# Nanobody swaps against a Prochlorococcus Nif11 domain protein

The site on this Nif11 domain-containing protein from Prochlorococcus poses a mixed chemical problem. Its helices present greasy and aromatic side chains among serines, lysine and arginines, so a binder must cover nonpolar surface without stranding polar groups.

Target sequence: MANQLGQFIRKSKSDASLKAQLKSNCADVVAIAKAHGFVITEEDLNDFEESSKAFIDRTIKSIGMGDPEETMKRYQVYNLVLSAWIRQKTKPIQL

Starting nanobody: QVQLQESGGGLEQPGGSLRLSCATSGVDLDDVFIGWYRQAPGKQRELVATFFSGEPIYYADFVEGRFTISRDNAKNTVYLQMNGLRPEDTAVYYCHALEPDWDSLSPYHYWGQGTQVTVSS

Predicted complex (target, then binder):
């Protein structure tokens, strides 16, 4: 039960059906996670986004080189849960 | 369980080359900052190069274009190609991974056991 978000993210990297669902413009990440047996809240996803940005920002500042925003964009290519959540938040849900 | 295993160190002459390898298990290379530190006797450990999300993001100034970090995704292995070796490059080289805990902001640090690089003067 601990780290259900981490397990959901790991599954999203290997499960073709889950990848397709997360790539949809109309993806509802919480609903998709529930359908795959994961209890993930919007608060969990907001914390994940903020933690990812903070981690990347802190690490880039520590090494003194790189662009945190570009690094965050590249990370979204490798993490479909993150990219789907950001897309869901920045666009109105279409019915 | 995360494991990092370095190899490829050894004795070289000035101007020579070595390729260090860091074989990884138990970590997703897409999610971590991974790279190389070095430590000479009596000195503090210093960052050499770092890789994240498919690209190198940092080389220390002392590298001066002589080292290249790269990744082989199929083998879960990170490399440090070291060219133009100098006596001051003599050190133990450590593979290091920084993995975020996405539930708590506390990063996890993983270190290999190190591989000795010796450049004779």
């Amino acid at each position: 039960m601990a780290n259900q978000l981490g397990q959901f993210i790991r599954k999203s990297k290997s499960d073709a059906s889950l990848k397709a669902q997360l790539k949809s413009n109309c993806a509802d990440v919480v609903a998709i996670a529930k359908a795959h047996g994961f209890v993930i809240t919007e608060e969990d996803l907001n914390d994940f986004e903020e933690s990812s940005k903070a981690f990347i920002d802190r690490t880039i500042k520590s090494i003194g080189m790189g662009d945190p925003e570009e690094t965050m964009k590249r990370y979204q290519v490798y993490n479909l849960v993150l990219s789907a959540w950001i897309r869901q938040k920045t666009k109105p849900i279409q019915l | 369980q995360v494991q990092l295993q370095e190899s490829g160190g050894g004795l070289e002459q000035p101007g020579g080359s070595l390729r260090l390898s860091c074989a990884t298990s138990g970590v997703d290379l897409d999610d971590v900052f991974i790279g190389w530190y070095r430590q000479a006797p009596g000195k503090q450990r210093e960052l050499v190069a770092t890789f994240f999300s498919g690209e190198p993001i940092y080389y220390a100034d002392f590298v001066e274009g002589r080292f290249t970090i790269s990744r082989d995704n199929a083998k879960n292995t990170v490399y440090l190609q070291m060219n133009g070796l100098r006596p001051e490059d003599t050190a133990v080289y450590y593979c290091h991974a920084l993995e975020p805990d996405w539930d708590s902001l506390s990063p996890y640090h993983y270190w290999g056991q190190g591989t000795q690089v010796t450049v004779s003067s």

Structures and binding effects alike are computational predictions, with no experimental measurements behind them. Numbering is sequential along each chain, not by an antibody scheme. Every swap is in the binder, and each mutant is compared with the parent, the best design so far, which changes only where stated.

## 1. I57V

The I57V mutant looks like neither a better nor a worse binder than the parent in the prediction. This CDR2 position only grazes the target around I60 and M65 with either side chain, so the missing methyl group probably matters little. Isoleucine stays.

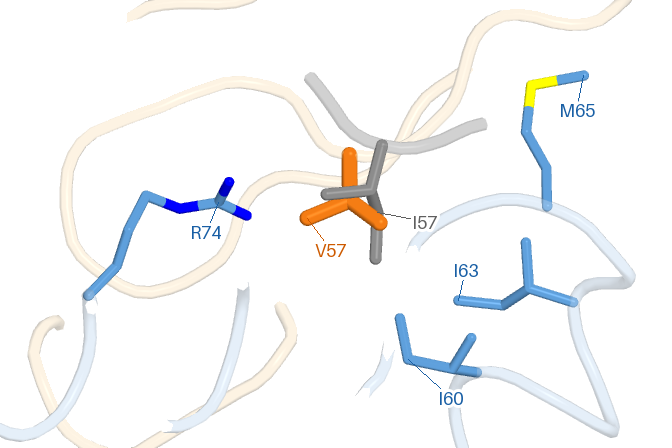
I57V near target I60, I63, M65 and R74, with the old side chain gray, the new one orange and target residues blue. The close-ups each come from a single predicted structure, whose polar contacts are dashed; the description keeps to bonds found in a majority of the models.

## 2. G54A, E55K, Y58I

Against the target, this CDR2 mutant is predicted to perform worse than the parent. No reliable binding pose emerges. Binder Y58 covers target I63 and M65 in the parent, and E55K puts a positive charge near target R74. Either could hurt, as could losing the flexible glycine.

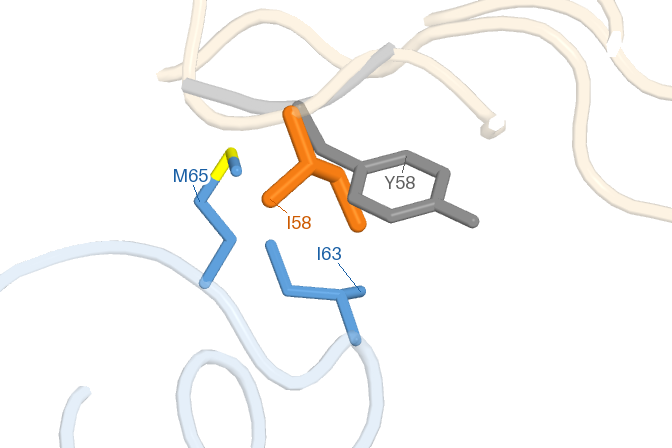
Y58I laid onto the parent's pose, beside target I63 and M65.

## 3. D28T

For D28T, the computed binding result is a loss relative to the parent. The CDR1 aspartate forms a salt bridge with target K13. Neutral threonine cannot, which may explain why the mutant has no convincing pose.

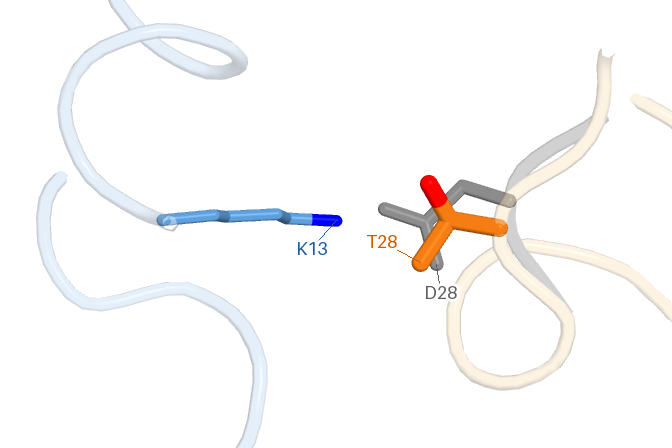
D28T laid onto the parent's pose, beside target K13.

## 4. S53R, Y58H

With S53R and Y58H, predicted binding goes down. The pose becomes uncertain. In CDR2, arginine replaces a small serine lying against target R74 and Y78, inviting crowding and repulsion, while histidine offers target I63 and M65 less nonpolar surface. The effects cannot be separated.

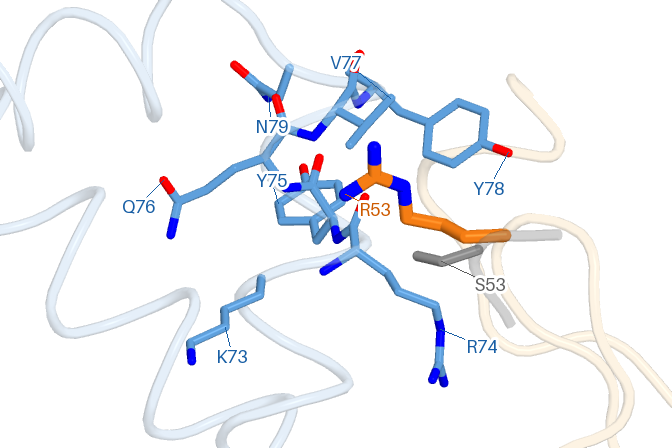
S53R laid onto the parent's pose, beside target K73 through N79.

## 5. D28L, D30E

The D28L, D30E mutant looks like a worse binder than the parent when modelled. It has no dependable pose. Leucine removes the charge facing target K13, plausibly repeating the D28T problem, though glutamate also lengthens the CDR1 residue resting on target Y78.

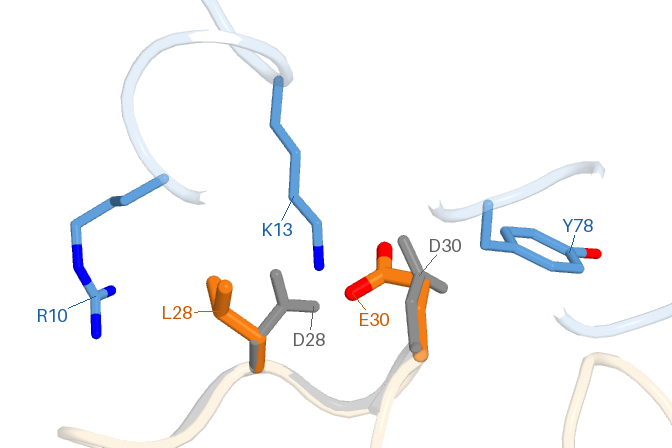
D28L and D30E laid onto the parent's pose, near target R10, K13 and Y78.

## 6. P100V

The P100V form is predicted to perform worse than the parent. The CDR3 proline rests on target F55, and with valine the model finds no trustworthy pose. Both residues are nonpolar, so greasiness alone seems insufficient here.

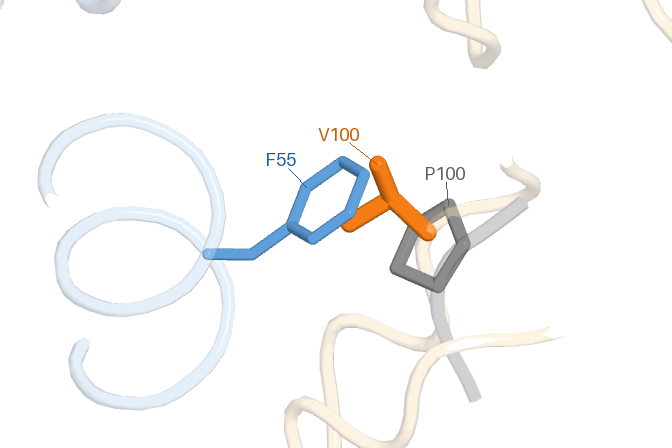
P100V laid onto the parent's pose, beside target F55.

## 7. D28S, G54Q, P100I

The computed binding result for these swaps is a loss against the parent. The pose is unresolved. Serine gives up the salt bridge to target K13, glutamine adds bulk near target Y78, and isoleucine is another branched residue beside target F55. Any could contribute.

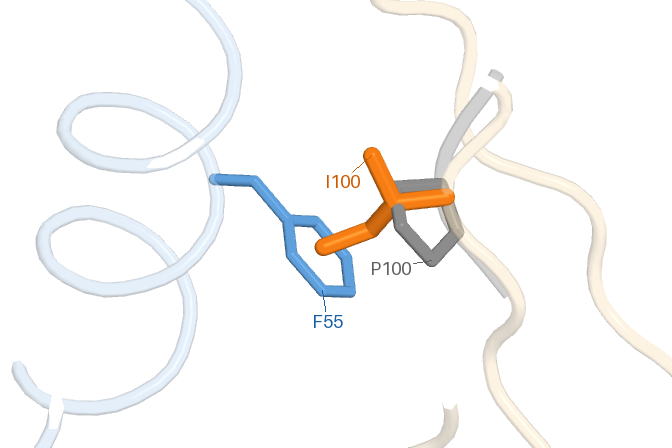
P100I laid onto the parent's pose, beside target F55.

## 8. L98S, E99L, P107E

With L98S, E99L and P107E in CDR3, predicted binding goes up. Binder E107 keeps proline's contact with target F55 and adds a salt bridge to target R58. Binder S98 retains F55 but releases target T59, while L99 remains peripheral. Nearby, binder D103 and S104 gain hydrogen bonds to target N3 and S51, respectively. This mutant becomes the parent, though the comparison cannot credit any one swap.

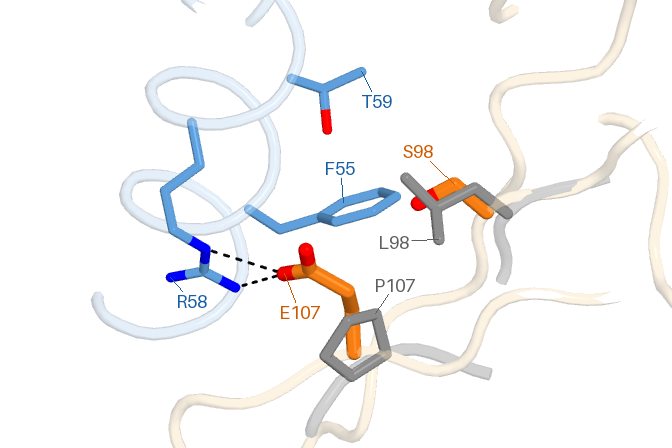
P107E and L98S beside target F55, R58 and T59.

## 9. F33L

The F33L mutant looks like a far worse binder than the parent in the prediction. The CDR1 ring lies across a nonpolar patch including target F55, I56 and T59. Smaller leucine probably cannot cover it, and no reliable pose remains.

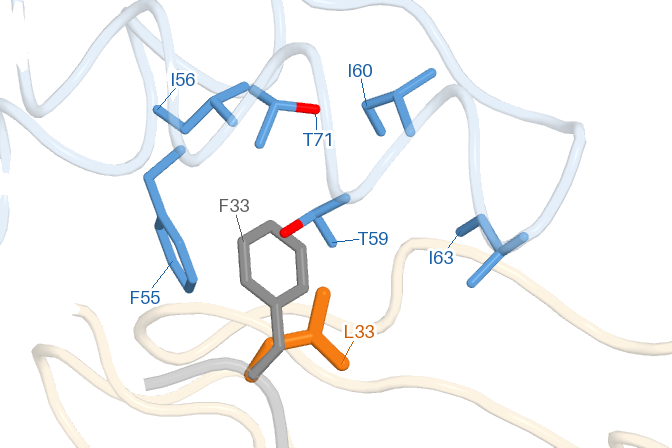
F33L beside target F55, I56, T59, I60, I63 and T71.

## 10. F33L, F52I, D101Y

This form is expected to perform far worse against the target than the parent. Its placement is uncertain. Binder F52 normally meets target I56, T71 and Y75, whereas binder D101 only skims target S51. Since F33L alone is so costly, little can be learned about the other swaps.

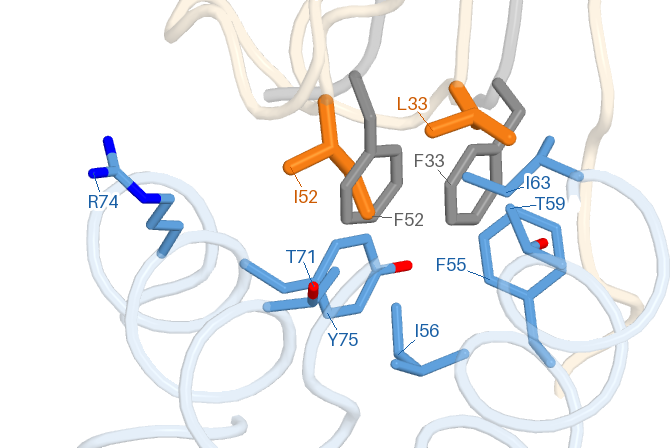
F52I and F33L near target F55, I56, T59, T71 and Y75.

## 11. D28E, I57V

For D28E with I57V, the computed binding result is a gain over the parent. Binder E28 still touches target K13 but loses the salt bridge, V57 stays peripheral, and binder S53 picks up target Y75. I57V was neutral earlier, which points tentatively to D28E, although the contacts do not explain the gain. Both swaps carry forward.

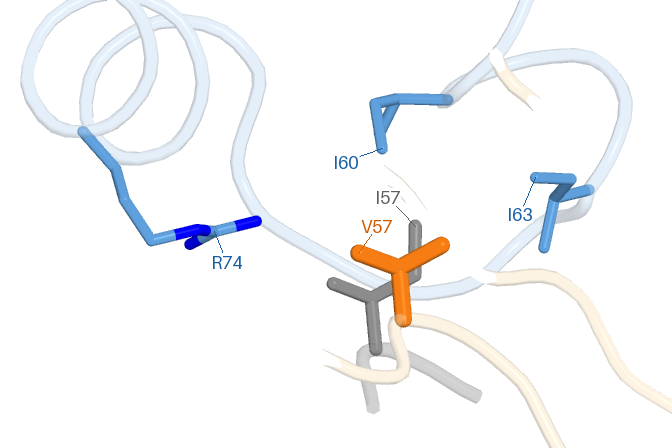
I57V near target I60, I63 and R74.

## 12. W102Y

With W102Y, predicted binding goes down. Tyrosine keeps this CDR3 position against target I9 and F48 but loses tryptophan's hydrogen bond to target S52. Binder D31 and S53 also lose interactions with target Y75, suggesting that the larger ring helps seat the whole nanobody.

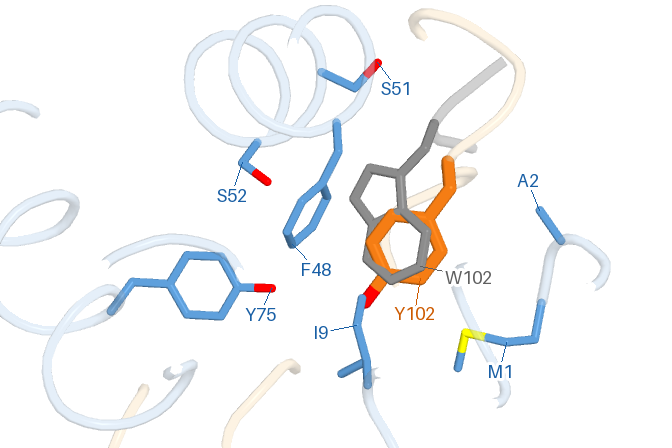
W102Y near target I9, F48, S51, S52 and Y75.

## 13. D30Y, V57P, E107L

This mutant looks like a far worse binder than the parent when modelled. No credible pose is found. The swaps remove the parent's salt bridges from binder D30 to target K13 and binder E107 to target R58, and proline may distort CDR2. The blame cannot be divided.

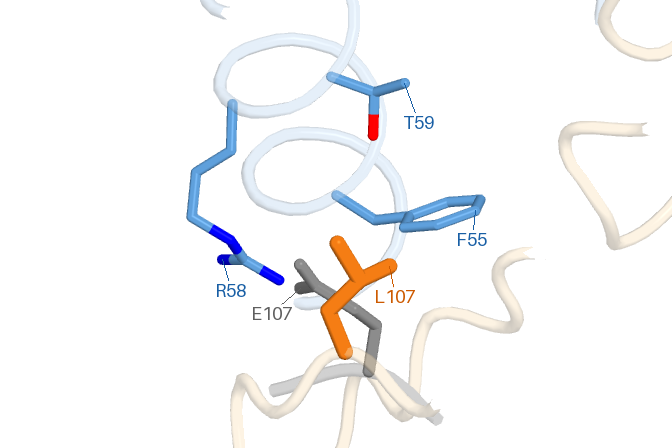
E107L laid onto the parent's pose, beside target F55, R58 and T59.

## 14. S106V

The S106V form is predicted to perform worse than the parent. The CDR3 serine only brushes target R58, and valine makes no lasting target contact. So small a change in contacts hardly explains the loss; loop shape may be involved.

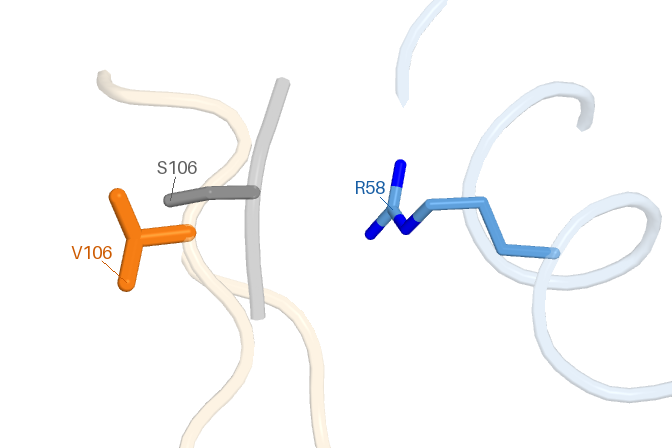
S106V near target R58.

## 15. S98L

For the reversion S98L, the computed binding result is a large loss relative to the parent. Leucine regains target T59 alongside F55, and binder W102 reaches target Y75. However, binder D31 loses its hydrogen bond to Y75, and binder F33 leaves target I56. The extra bulk may push neighboring loops out of place.

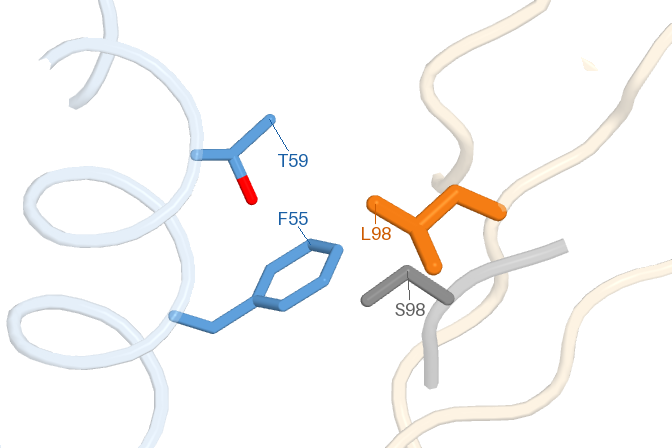
S98L beside target F55 and T59.

## 16. D31E, T50D, L105F

With D31E, T50D and L105F, predicted binding goes down sharply. The pose is unresolved. Lengthening binder D31 may upset its salt bridge to target K13 and hydrogen bonds to target Y75 and N79. T50D puts charge against nonpolar target I63, and L105F adds bulk at target S51. Each is a plausible cause.

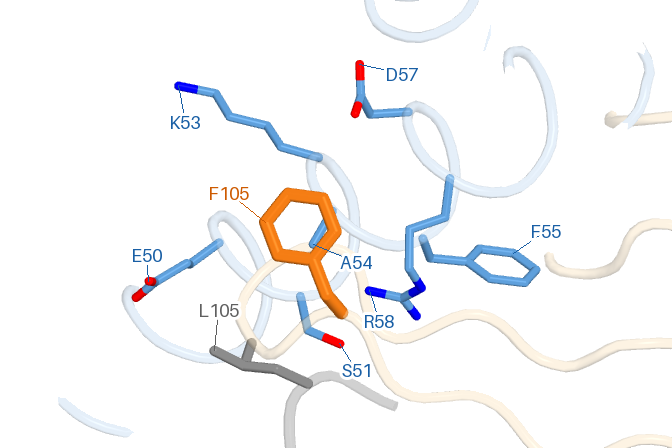
L105F laid onto the parent's pose, near target E50, S51, F55 and R58.

## 17. F33M, F52M, G54V

This mutant looks like a far worse binder than the parent in the prediction. It lacks a dependable pose. Flexible methionines replace the flat rings covering the target from F55 to I63 and around Y75, probably fitting less snugly. Valine at the CDR2 glycine may also strain the loop.

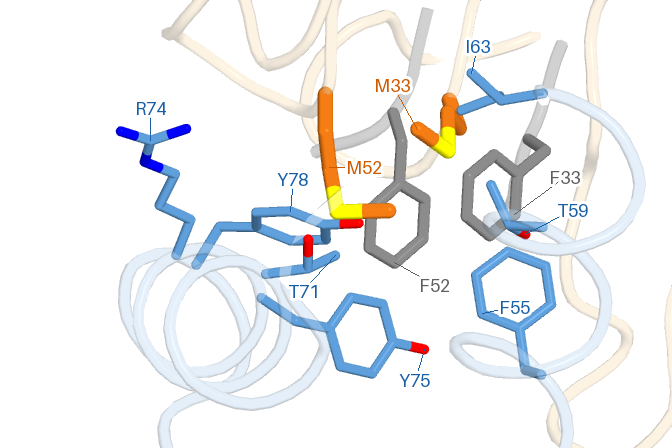
F33M and F52M near target F55, T59, I63, T71 and Y75.

## 18. V57Y, W102Y, L105K

Against the target, this form is expected to perform worse than the parent. Binder Y57 settles against target I63, T71 and R74 and hydrogen-bonds to T71. Binder K105 trades contacts with target S51 and R58 for a salt bridge to target E50. These additions apparently fail to offset the losses: W102Y again drops the bond to target S52, and binder F33 leaves target I56 and I60.

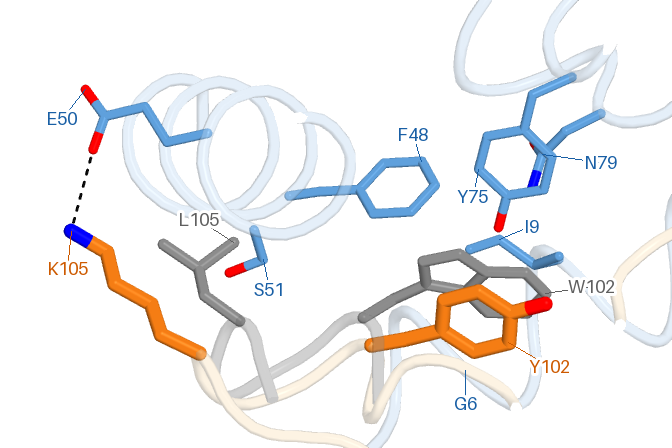
W102Y and L105K, with the parent laid onto the new pose, near target I9, F48, E50 and S51.

## 19. P100N

For P100N, the computed binding result is a large gain over the parent. Asparagine keeps contact with target F55 and hydrogen-bonds to target S51, which the side chains of proline, valine and isoleucine cannot do. CDR3 appears to resettle: binder W102 reaches target R10, D103 forms a salt bridge with it, and L105 meets target D47 while losing its backbone bond to target R58. The swap is kept.

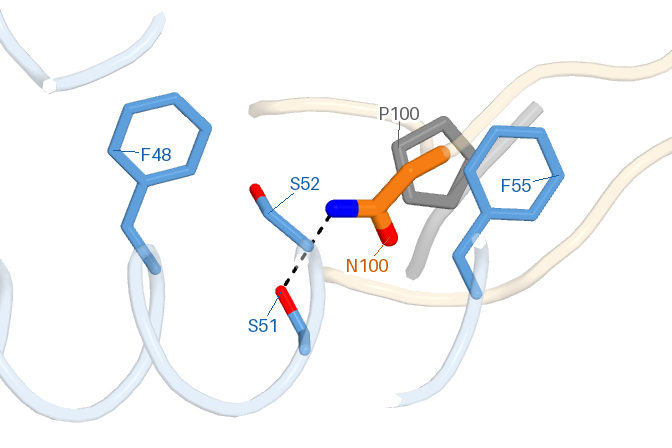
P100N near target F48, S51, S52 and F55.

## What the target wants

The best design carries D28E, I57V, L98S, E99L, P100N and P107E, and is predicted to bind far better than the start.

Final nanobody: QVQLQESGGGLEQPGGSLRLSCATSGVELDDVFIGWYRQAPGKQRELVATFFSGEPVYYADFVEGRFTISRDNAKNTVYLQMNGLRPEDTAVYYCHASLNDWDSLSEYHYWGQGTQVTVSS

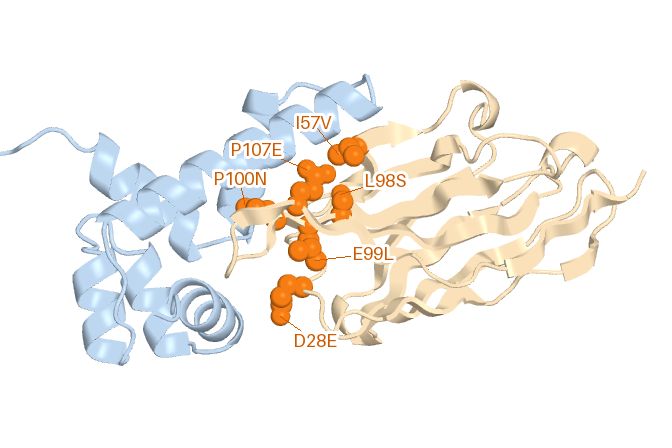
The final complex, with the target pale blue, the binder pale orange and changed side chains as orange spheres.

The predictions favor large aromatics at the center: binder F33 over target F55, I56, T59, I60 and I63, and binder W102 against target I9 and F48. Binder F52 and Y58 extend that cover to target Y75 and M65, though neither was swapped alone.

Beside target F55, the predictions prefer compact polar residues, with serine at binder 98 and asparagine at 100 reaching target S51. Acidic residues appear to suit the rim, with binder E28 and D31 facing target K13, D103 facing target R10, and E107 facing target R58.

The swaps to avoid, on these predictions, shrink the rings at binder 33 or 102, remove the acid at 28, or put branched nonpolar side chains at 98, 100 or 106. New contacts seem to help little when they disturb the existing fit.